Substitutions in a nanobody designed against PTS cellobiose transporter subunit IIA

An aspartate that met both a side chain and the backbone of one nanobody loop was the most distinctive residue of this helical site on the bacterial PTS cellobiose transporter subunit IIA. Every statement about binding here rests on a computed assessment of a modelled structure, and nothing was measured.

Target: MDMEMIVMKLVVSAGNARSTAIEALRAAKNGEFDLAEEQMEDADRTILEAHEIQTEMIQNELNGNKVEVGLLMVHAQDHLMNAMTVMDLCKEMIDILRKNMVS

Starting nanobody: EVQLVESGGGLVQPGGSLRLSCAASGRTASIVELGWFRQAPGKGRELVASISNYGDTTYYPDSVEGRFTISRDNAKRMVYLQMNSLRAEDTAVYYCAAETITDFDDEYNYWGQGTQVTVSS

Modelled complex:
């Protein structure tokens, strides 16, 4: 598998997950909590799939199979961490909105 | 699982324009690339445009470059193909296809049913 293509898949998936989490928050702001939950689950699963690819690469390096890792892979990691942070915040905000609208 | 549904096909005169639409649903966050393919009678499927699902990286083969434009609206889960200066050889069934994060590179595993485009005088 081409390293540059792996990096691009990770960056794209992280961006998709982040954007989907923000859309889930917007849905919750409009009272559409079922939609918000579906979108958040899609984002969560997408990030998990991206994380599994990255974990496989780390495992290969630990087993002595050198992988060309440079600034592009560091860049992909930045996108993943950013997406996870945004998703965590969106989850908390959706929880706040849900409690305020039910109570 | 991703579902794709094309629309916008039809009959058009040579030199005319047509805009195809593709609606995506399901696991849309998992999509890393979207493409338009076409299949003329008796021929294989040919990629005519692709776009990354994050960022605006596009690709067009020489046969359609300058005439076709792919675009997307992620908020609406839509991807579009604007076809200008249509020719008889553009007659085909046009398919929307998606590659997800778990697919192999250049492997589109999710496909719509297709929409017919006929360019005829």
């Amino acid at each position: 598998m081409d390293m540059e293509m792996i990096v691009m898949k990770l960056v794209v998936s992280a961006g998709n997950a982040r954007s989907t989490a923000i859309e889930a928050l917007r849905a919750a702001k409009n009272g559409e909590f079922d939609l918000a939950e579906e979108q958040m689950e899609d984002a969560d699963r997408t990030i998990l799939e991206a994380h599994e690819i990255q974990t496989e690469m780390i495992q290969n390096e630990l087993n002595g199979n050198k992988v060309e890792v440079g600034l592009l892979m560091v860049h992909a990691q930045d996108h993943l961490m950013n997406a996870m942070t945004v998703m965590d915040l969106c989850k908390e905000m959706i929880d706040i909105l849900r409690k305020n609208m039910v109570s | 699982e991703v579902q794709l549904v094309e629309s916008g096909g039809g009959l058009v005169q040579p030199g005319g324009s047509l805009r195809l639409s593709c609606a995506a649903s399901g696991r849309t966050a998992s999509i890393v690339e979207l493409g338009w393919f076409r299949q003329a009678p008796g021929k294989g499927r040919e990629l005519v445009a692709s776009i990354s699902n994050y960022g605006d990286t596009t690709y067009y083969p020489d046969s359609v470059e300058g005439r076709f434009t792919i675009s997307r609206d992620n908020a609406k889960r839509m991807v579009y193909l604007q076809m200008n200066s249509l020719r008889a050889e553009d007659t085909a069934v046009y398919y929307c296809a998606a590659e997800t994060i778990t697919d192999f590179d250049d492997e589109y595993n999710y496909w719509g049913q297709g929409t017919q485009v006929t360019v005829s005088s």

Numbering is sequential along each chain, and residues belong to the nanobody unless assigned to the target. The aspartate, target D42, formed a salt bridge with R27 and hydrogen bonds with the backbone of T28 and A29, all in CDR1. CDR2 lay near target V12, CDR3 reached target M5, K9 and the surface around E49, and framework R77 paired with target E23. Each variant was built from and compared with the best design so far, called the reference.

1. E99Y and F104P altered CDR3, where E99 formed a salt bridge with target K9 and F104 grazed the same lysine. Predicted binding was essentially unchanged, and the reference was kept. Y99 only brushed target M8, P104 remained at the edge of target K9, and V32 gained packing against target M8. The salt bridge appeared dispensable, unless the other changes offset its loss.

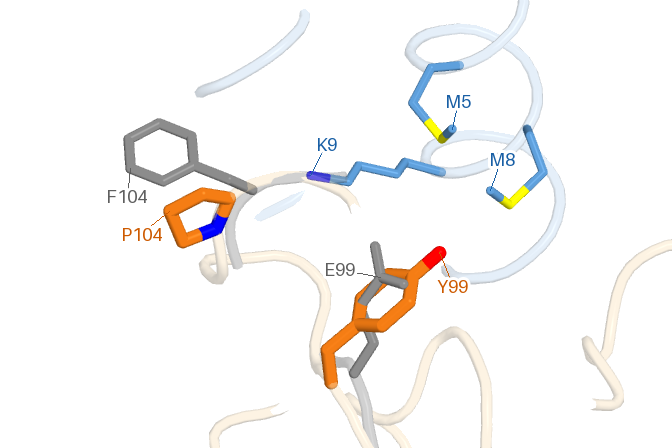
E99Y and F104P near target M5, M8 and K9, with old side chains in gray, new ones in orange and target residues in blue. In every panel, a dashed line is a polar contact in that particular model; a bond that most other predictions lack is treated as absent in the text.

2. N53W replaced a CDR2 residue in slight contact with target V12 and N16, while T102Y replaced a CDR3 residue resting against target E49. The variant came out far behind in the prediction and could not be placed reliably on the target. One or both aromatic rings may have been too large for the available space.

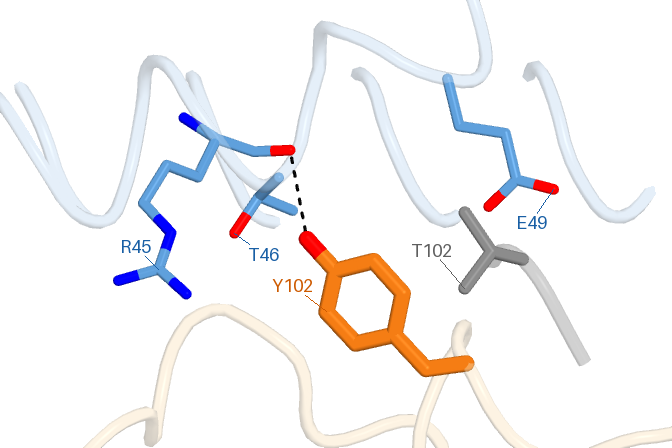
T102Y beside target R45, T46 and E49.

3. S30E and I31V changed neighbouring CDR1 residues whose backbones hydrogen-bonded to target T46 and N16, respectively. A large predicted loss followed, with no dependable model of the complex. Glutamate would bring extra length and negative charge near target E49, a plausible source of trouble, although this pair alone could not identify the cause.

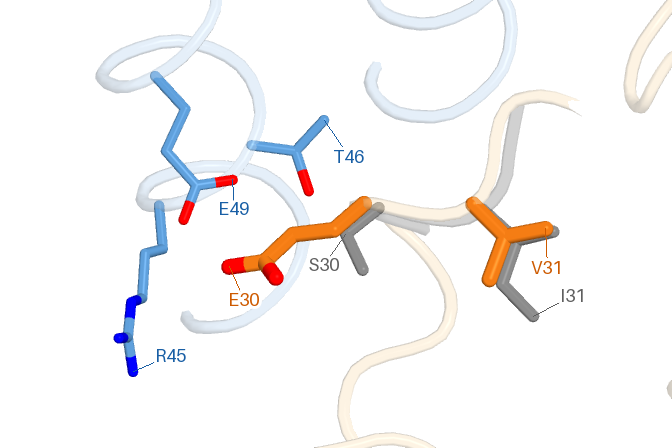
S30E and I31V overlaid on the reference pose, with target R45, T46 and E49.

4. T28S and S30D were made where the CDR1 backbone bonded to target D42 and T46, respectively. Predicted binding was much weaker, and the nanobody's position was uncertain. Aspartate may have been repelled by this acidic part of the target, or the substitutions may have altered the loop shape that presented those backbone groups.

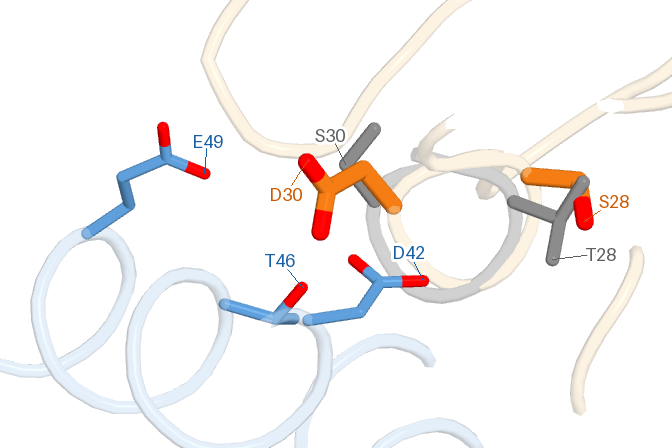
T28S and S30D overlaid on the reference pose, with target D42, T46 and E49.

5. Y54F was combined with I101N. In CDR2, Y54 lay against target V12 and G15 and hydrogen-bonded to target R18; in CDR3, I101 nestled among target S13, E49, A50 and I53. This variant came out behind in the prediction. F54 contacted target V11 and V12 but lacked the hydroxyl for hydrogen bonding. N101 bonded to target S13 and the backbone of target T46, retaining packing only with target E49, while D105 lost its contacts with target M5 and K9. The new polar bonds probably did not repay the lost nonpolar packing, though Y54F may also have contributed.

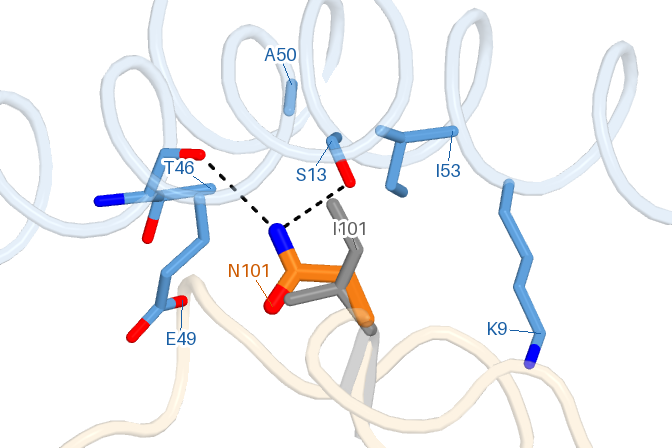
I101N among target K9, S13, T46, E49, A50 and I53.

6. A29R and S30G altered the middle of CDR1. A29 sat against target T20 and D42, with its backbone bonded to target N16 and D42, and the S30 backbone bonded to target T46. The predicted loss was large, and no credible binding arrangement emerged. Arginine may not have fitted where alanine lay so close to the target, and glycine may have loosened the loop.

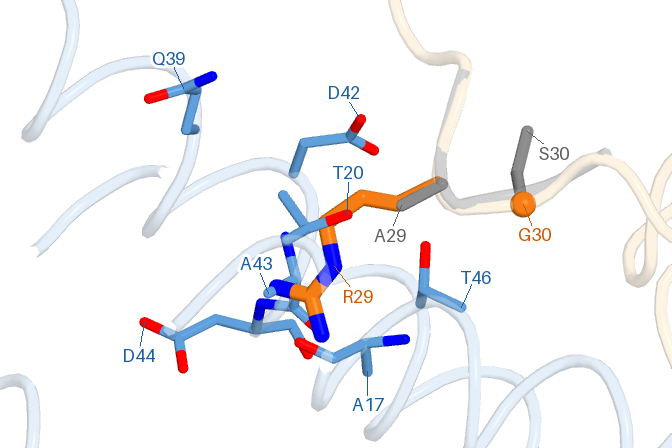
A29R and S30G overlaid on the reference pose, near target residues including T20, D42 and T46.

7. S30V and I101F changed the serine bonded through its backbone to target T46 and the isoleucine contacting target S13, E49, A50 and I53. The prediction put this variant far behind, without a trustworthy placement. Crowding was a possible explanation, since valine adds a branch next to the backbone and phenylalanine needs room for a rigid ring.

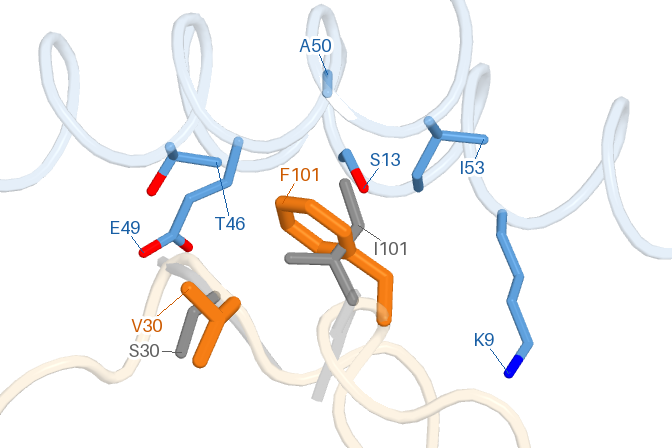
S30V and I101F with target K9, S13, T46, E49, A50 and I53.

8. N53G and F104K replaced peripheral residues: N53 skimmed target V12 and N16, and F104 skimmed target K9. Predicted binding was stronger, and the variant became the reference, carrying both substitutions forward. G53 remained marginally in touch with target V12, as did K104 with target K9, so the contacts did not explain the gain. Glycine may have eased the CDR2 turn, or lysine may have suited a largely exposed position better than phenylalanine.

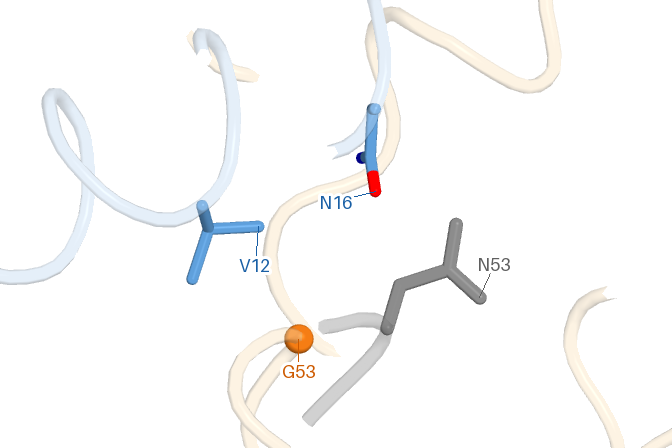
N53G beside target V12 and N16.

9. S30N and V32A modified CDR1, where the S30 backbone bonded to target T46 and V32 rested on target V12. The result was a large predicted loss with no well-defined complex. Alanine would remove nonpolar contact with the target's valine. However, acidic, nonpolar, flexible and now neutral polar replacements of S30 had all accompanied this outcome, suggesting that serine itself helped to shape the loop.

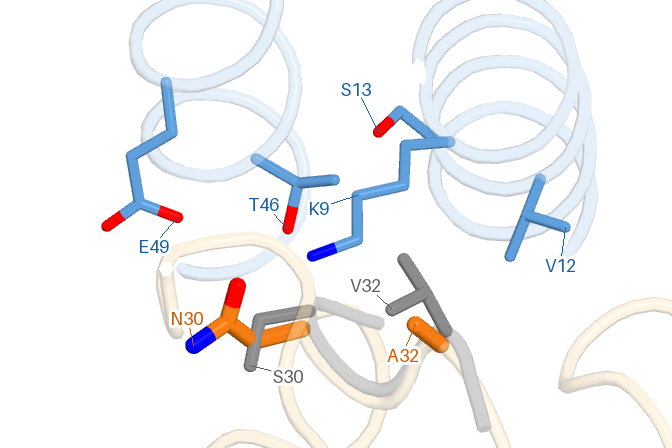
S30N and V32A with target K9, V12, S13, T46 and E49.

10. E99L and D103S removed CDR3 charges around target K9, which E99 engaged through a salt bridge and D103 through its backbone. The variant came out ahead in the prediction and became the reference with both substitutions. L99 only grazed target K9, S103 preserved the backbone bond, and the I101 backbone gained a bond to that lysine, while D105 lost its salt bridge to it. New packing joined V32 to target M8 and D106 to target M5. A less acidic loop may have settled more closely against the helix, but neither substitution could be credited alone.

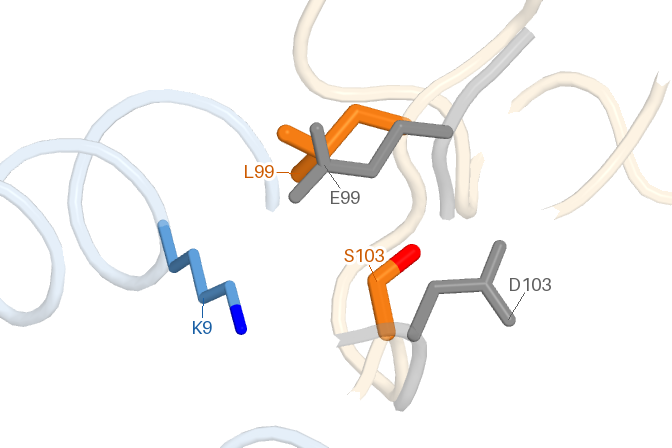
E99L and D103S around target K9.

11. I31V was paired with D106N. The I31 backbone bonded to target N16, and D106 in CDR3 lay against target M5 and formed a salt bridge with target K9. The prediction was about level with the reference, which was retained. V31 kept the backbone bond, while N106 kept the packing and hydrogen-bonded to target K9. Both conservative changes seemed tolerable, which made S30E the likelier cause of the loss in variant 3.

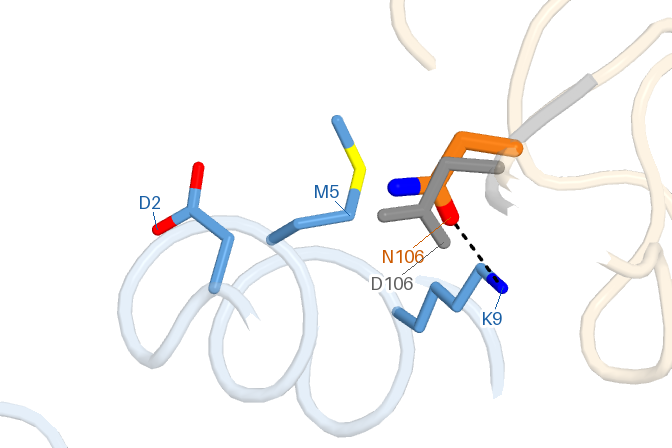
D106N near target D2, M5 and K9.

12. I31L and S103H affected residues whose backbones bonded to target N16 and K9, respectively. Predicted binding weakened sharply. L31 retained its bond, but H103 merely brushed target M1, and neither it nor I101 kept a backbone bond to target K9. Y54 gained packing and a hydrogen bond at target G15. The larger histidine may have displaced CDR3, although leucine's different branching could also have disturbed CDR1.

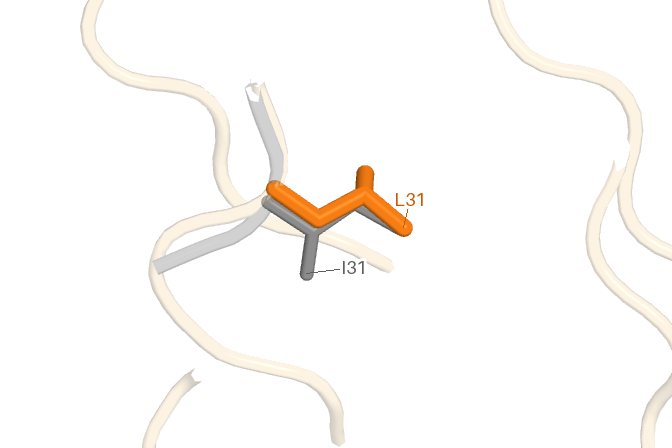
I31L, with no target residue close enough to be drawn.

13. I31F and Y54F introduced phenylalanines where the I31 backbone bonded to target N16 and where Y54 now leaned on target V11. This variant fell far behind in the prediction. F31 kept the backbone bond, F54 shifted to target G15 and I101 gained contact with target S13, but V32 lost its packing against target V12. A ring at position 31 may have pushed its neighbour out of place; an effect of the missing tyrosine hydroxyl could not be excluded.

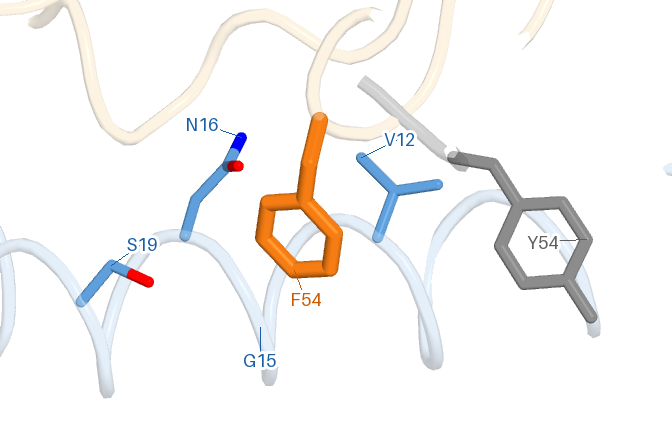
Y54F near target V12, G15, N16 and S19, with the reference overlaid on the variant's pose.

14. R27K was combined with D106M. R27 lay against target D42 and the like-charged target R45, formed salt bridges with target D42 and E49, and hydrogen-bonded to target T46. D106 contacted target M5 and paired with target K9. A large predicted loss resulted. K27 still touched target D42 and remained near target R45, but without the salt bridges or hydrogen bond. M106 packed against target M5, M8 and K9 with no charge pairing. Lysine probably could not span the partners reached by arginine's broad guanidinium group, though losing polarity at position 106 may have added to the cost.

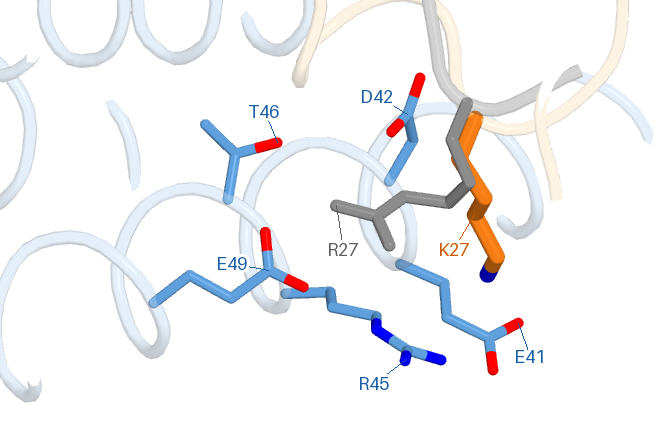
R27K among target E41, D42, R45, T46 and E49.

15. G53A and Y54I altered CDR2, where G53 lightly touched target V12 and Y54 rested on target V11. Binding was predicted to be weaker. A53 grazed target V12 and N16, I54 moved onto target V12, and the I101 backbone lost its bond to target K9. The added methyl group or the exchange of a ring for a branched side chain may have shifted the nanobody enough to affect CDR3.

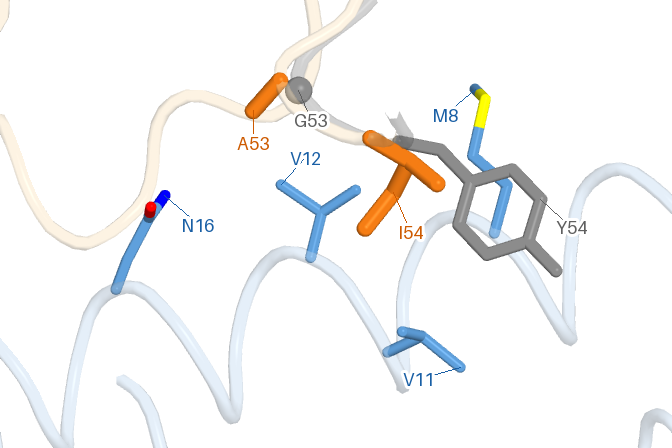
G53A and Y54I with target M8, V11, V12 and N16.

16. V32W and Y54M replaced the valine seated against target M8, K9 and V12 and the tyrosine on target V11. The variant trailed far behind in the prediction, and its binding position was unresolved. Tryptophan was probably too bulky for the space valine occupied, although the contribution of methionine was not isolated.

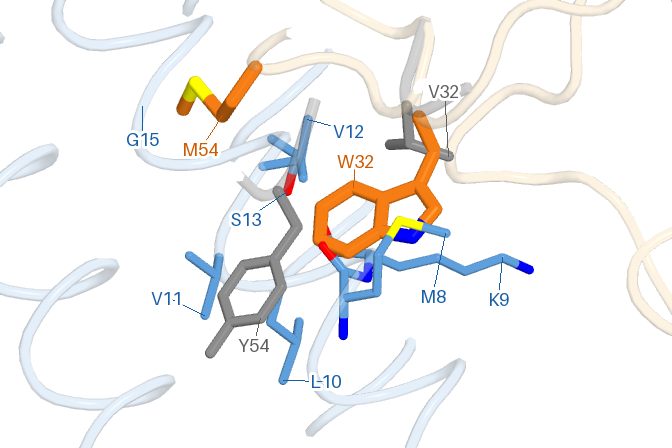
V32W and Y54M overlaid on the reference pose, near target residues including M8, K9, V11 and V12.

The best design overall was variant 10, carrying N53G, E99L, D103S and F104K. Its predicted binding was much stronger than that of the starting nanobody, and the interface was modelled with moderate confidence.

Final nanobody: EVQLVESGGGLVQPGGSLRLSCAASGRTASIVELGWFRQAPGKGRELVASISGYGDTTYYPDSVEGRFTISRDNAKRMVYLQMNSLRAEDTAVYYCAALTITSKDDEYNYWGQGTQVTVSS

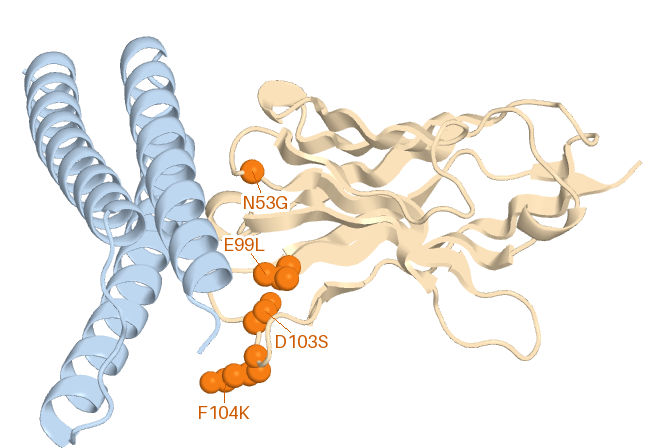
The final complex, with the target in pale blue, the nanobody in pale orange and side chains that differ from the start as orange spheres.

Because substitutions came in pairs, the preferences at single positions remained inferences. Opposite target D42, T46 and E49, the predictions favored arginine at position 27, followed by an unchanged T28, A29 and S30 in a loop that offered its backbone to target D42 and N16. Every variant replacing S30 suffered a large predicted loss, although its own bond to target T46 was not among the final contacts. Position 31 accepted isoleucine or valine. The nonpolar stretch at target M8, V11 and V12 was best served by V32 and Y54, with glycine at position 53. R77 kept its salt bridge with target E23 but was never varied.

In CDR3, the predictions favored aliphatic I101 against target E49, A50 and I53, with compact T102 beside it. Target K9 was best met by the backbones of I101 and a small residue at 103, together with aspartate or asparagine at 106; acids at 99 and 103 were unnecessary, and lysine was accommodated at 104. The changes to avoid, on these predictions, were replacing R27 or S30, making position 101 polar, and adding bulk at positions 29, 31, 32, 53 or 101 to 103.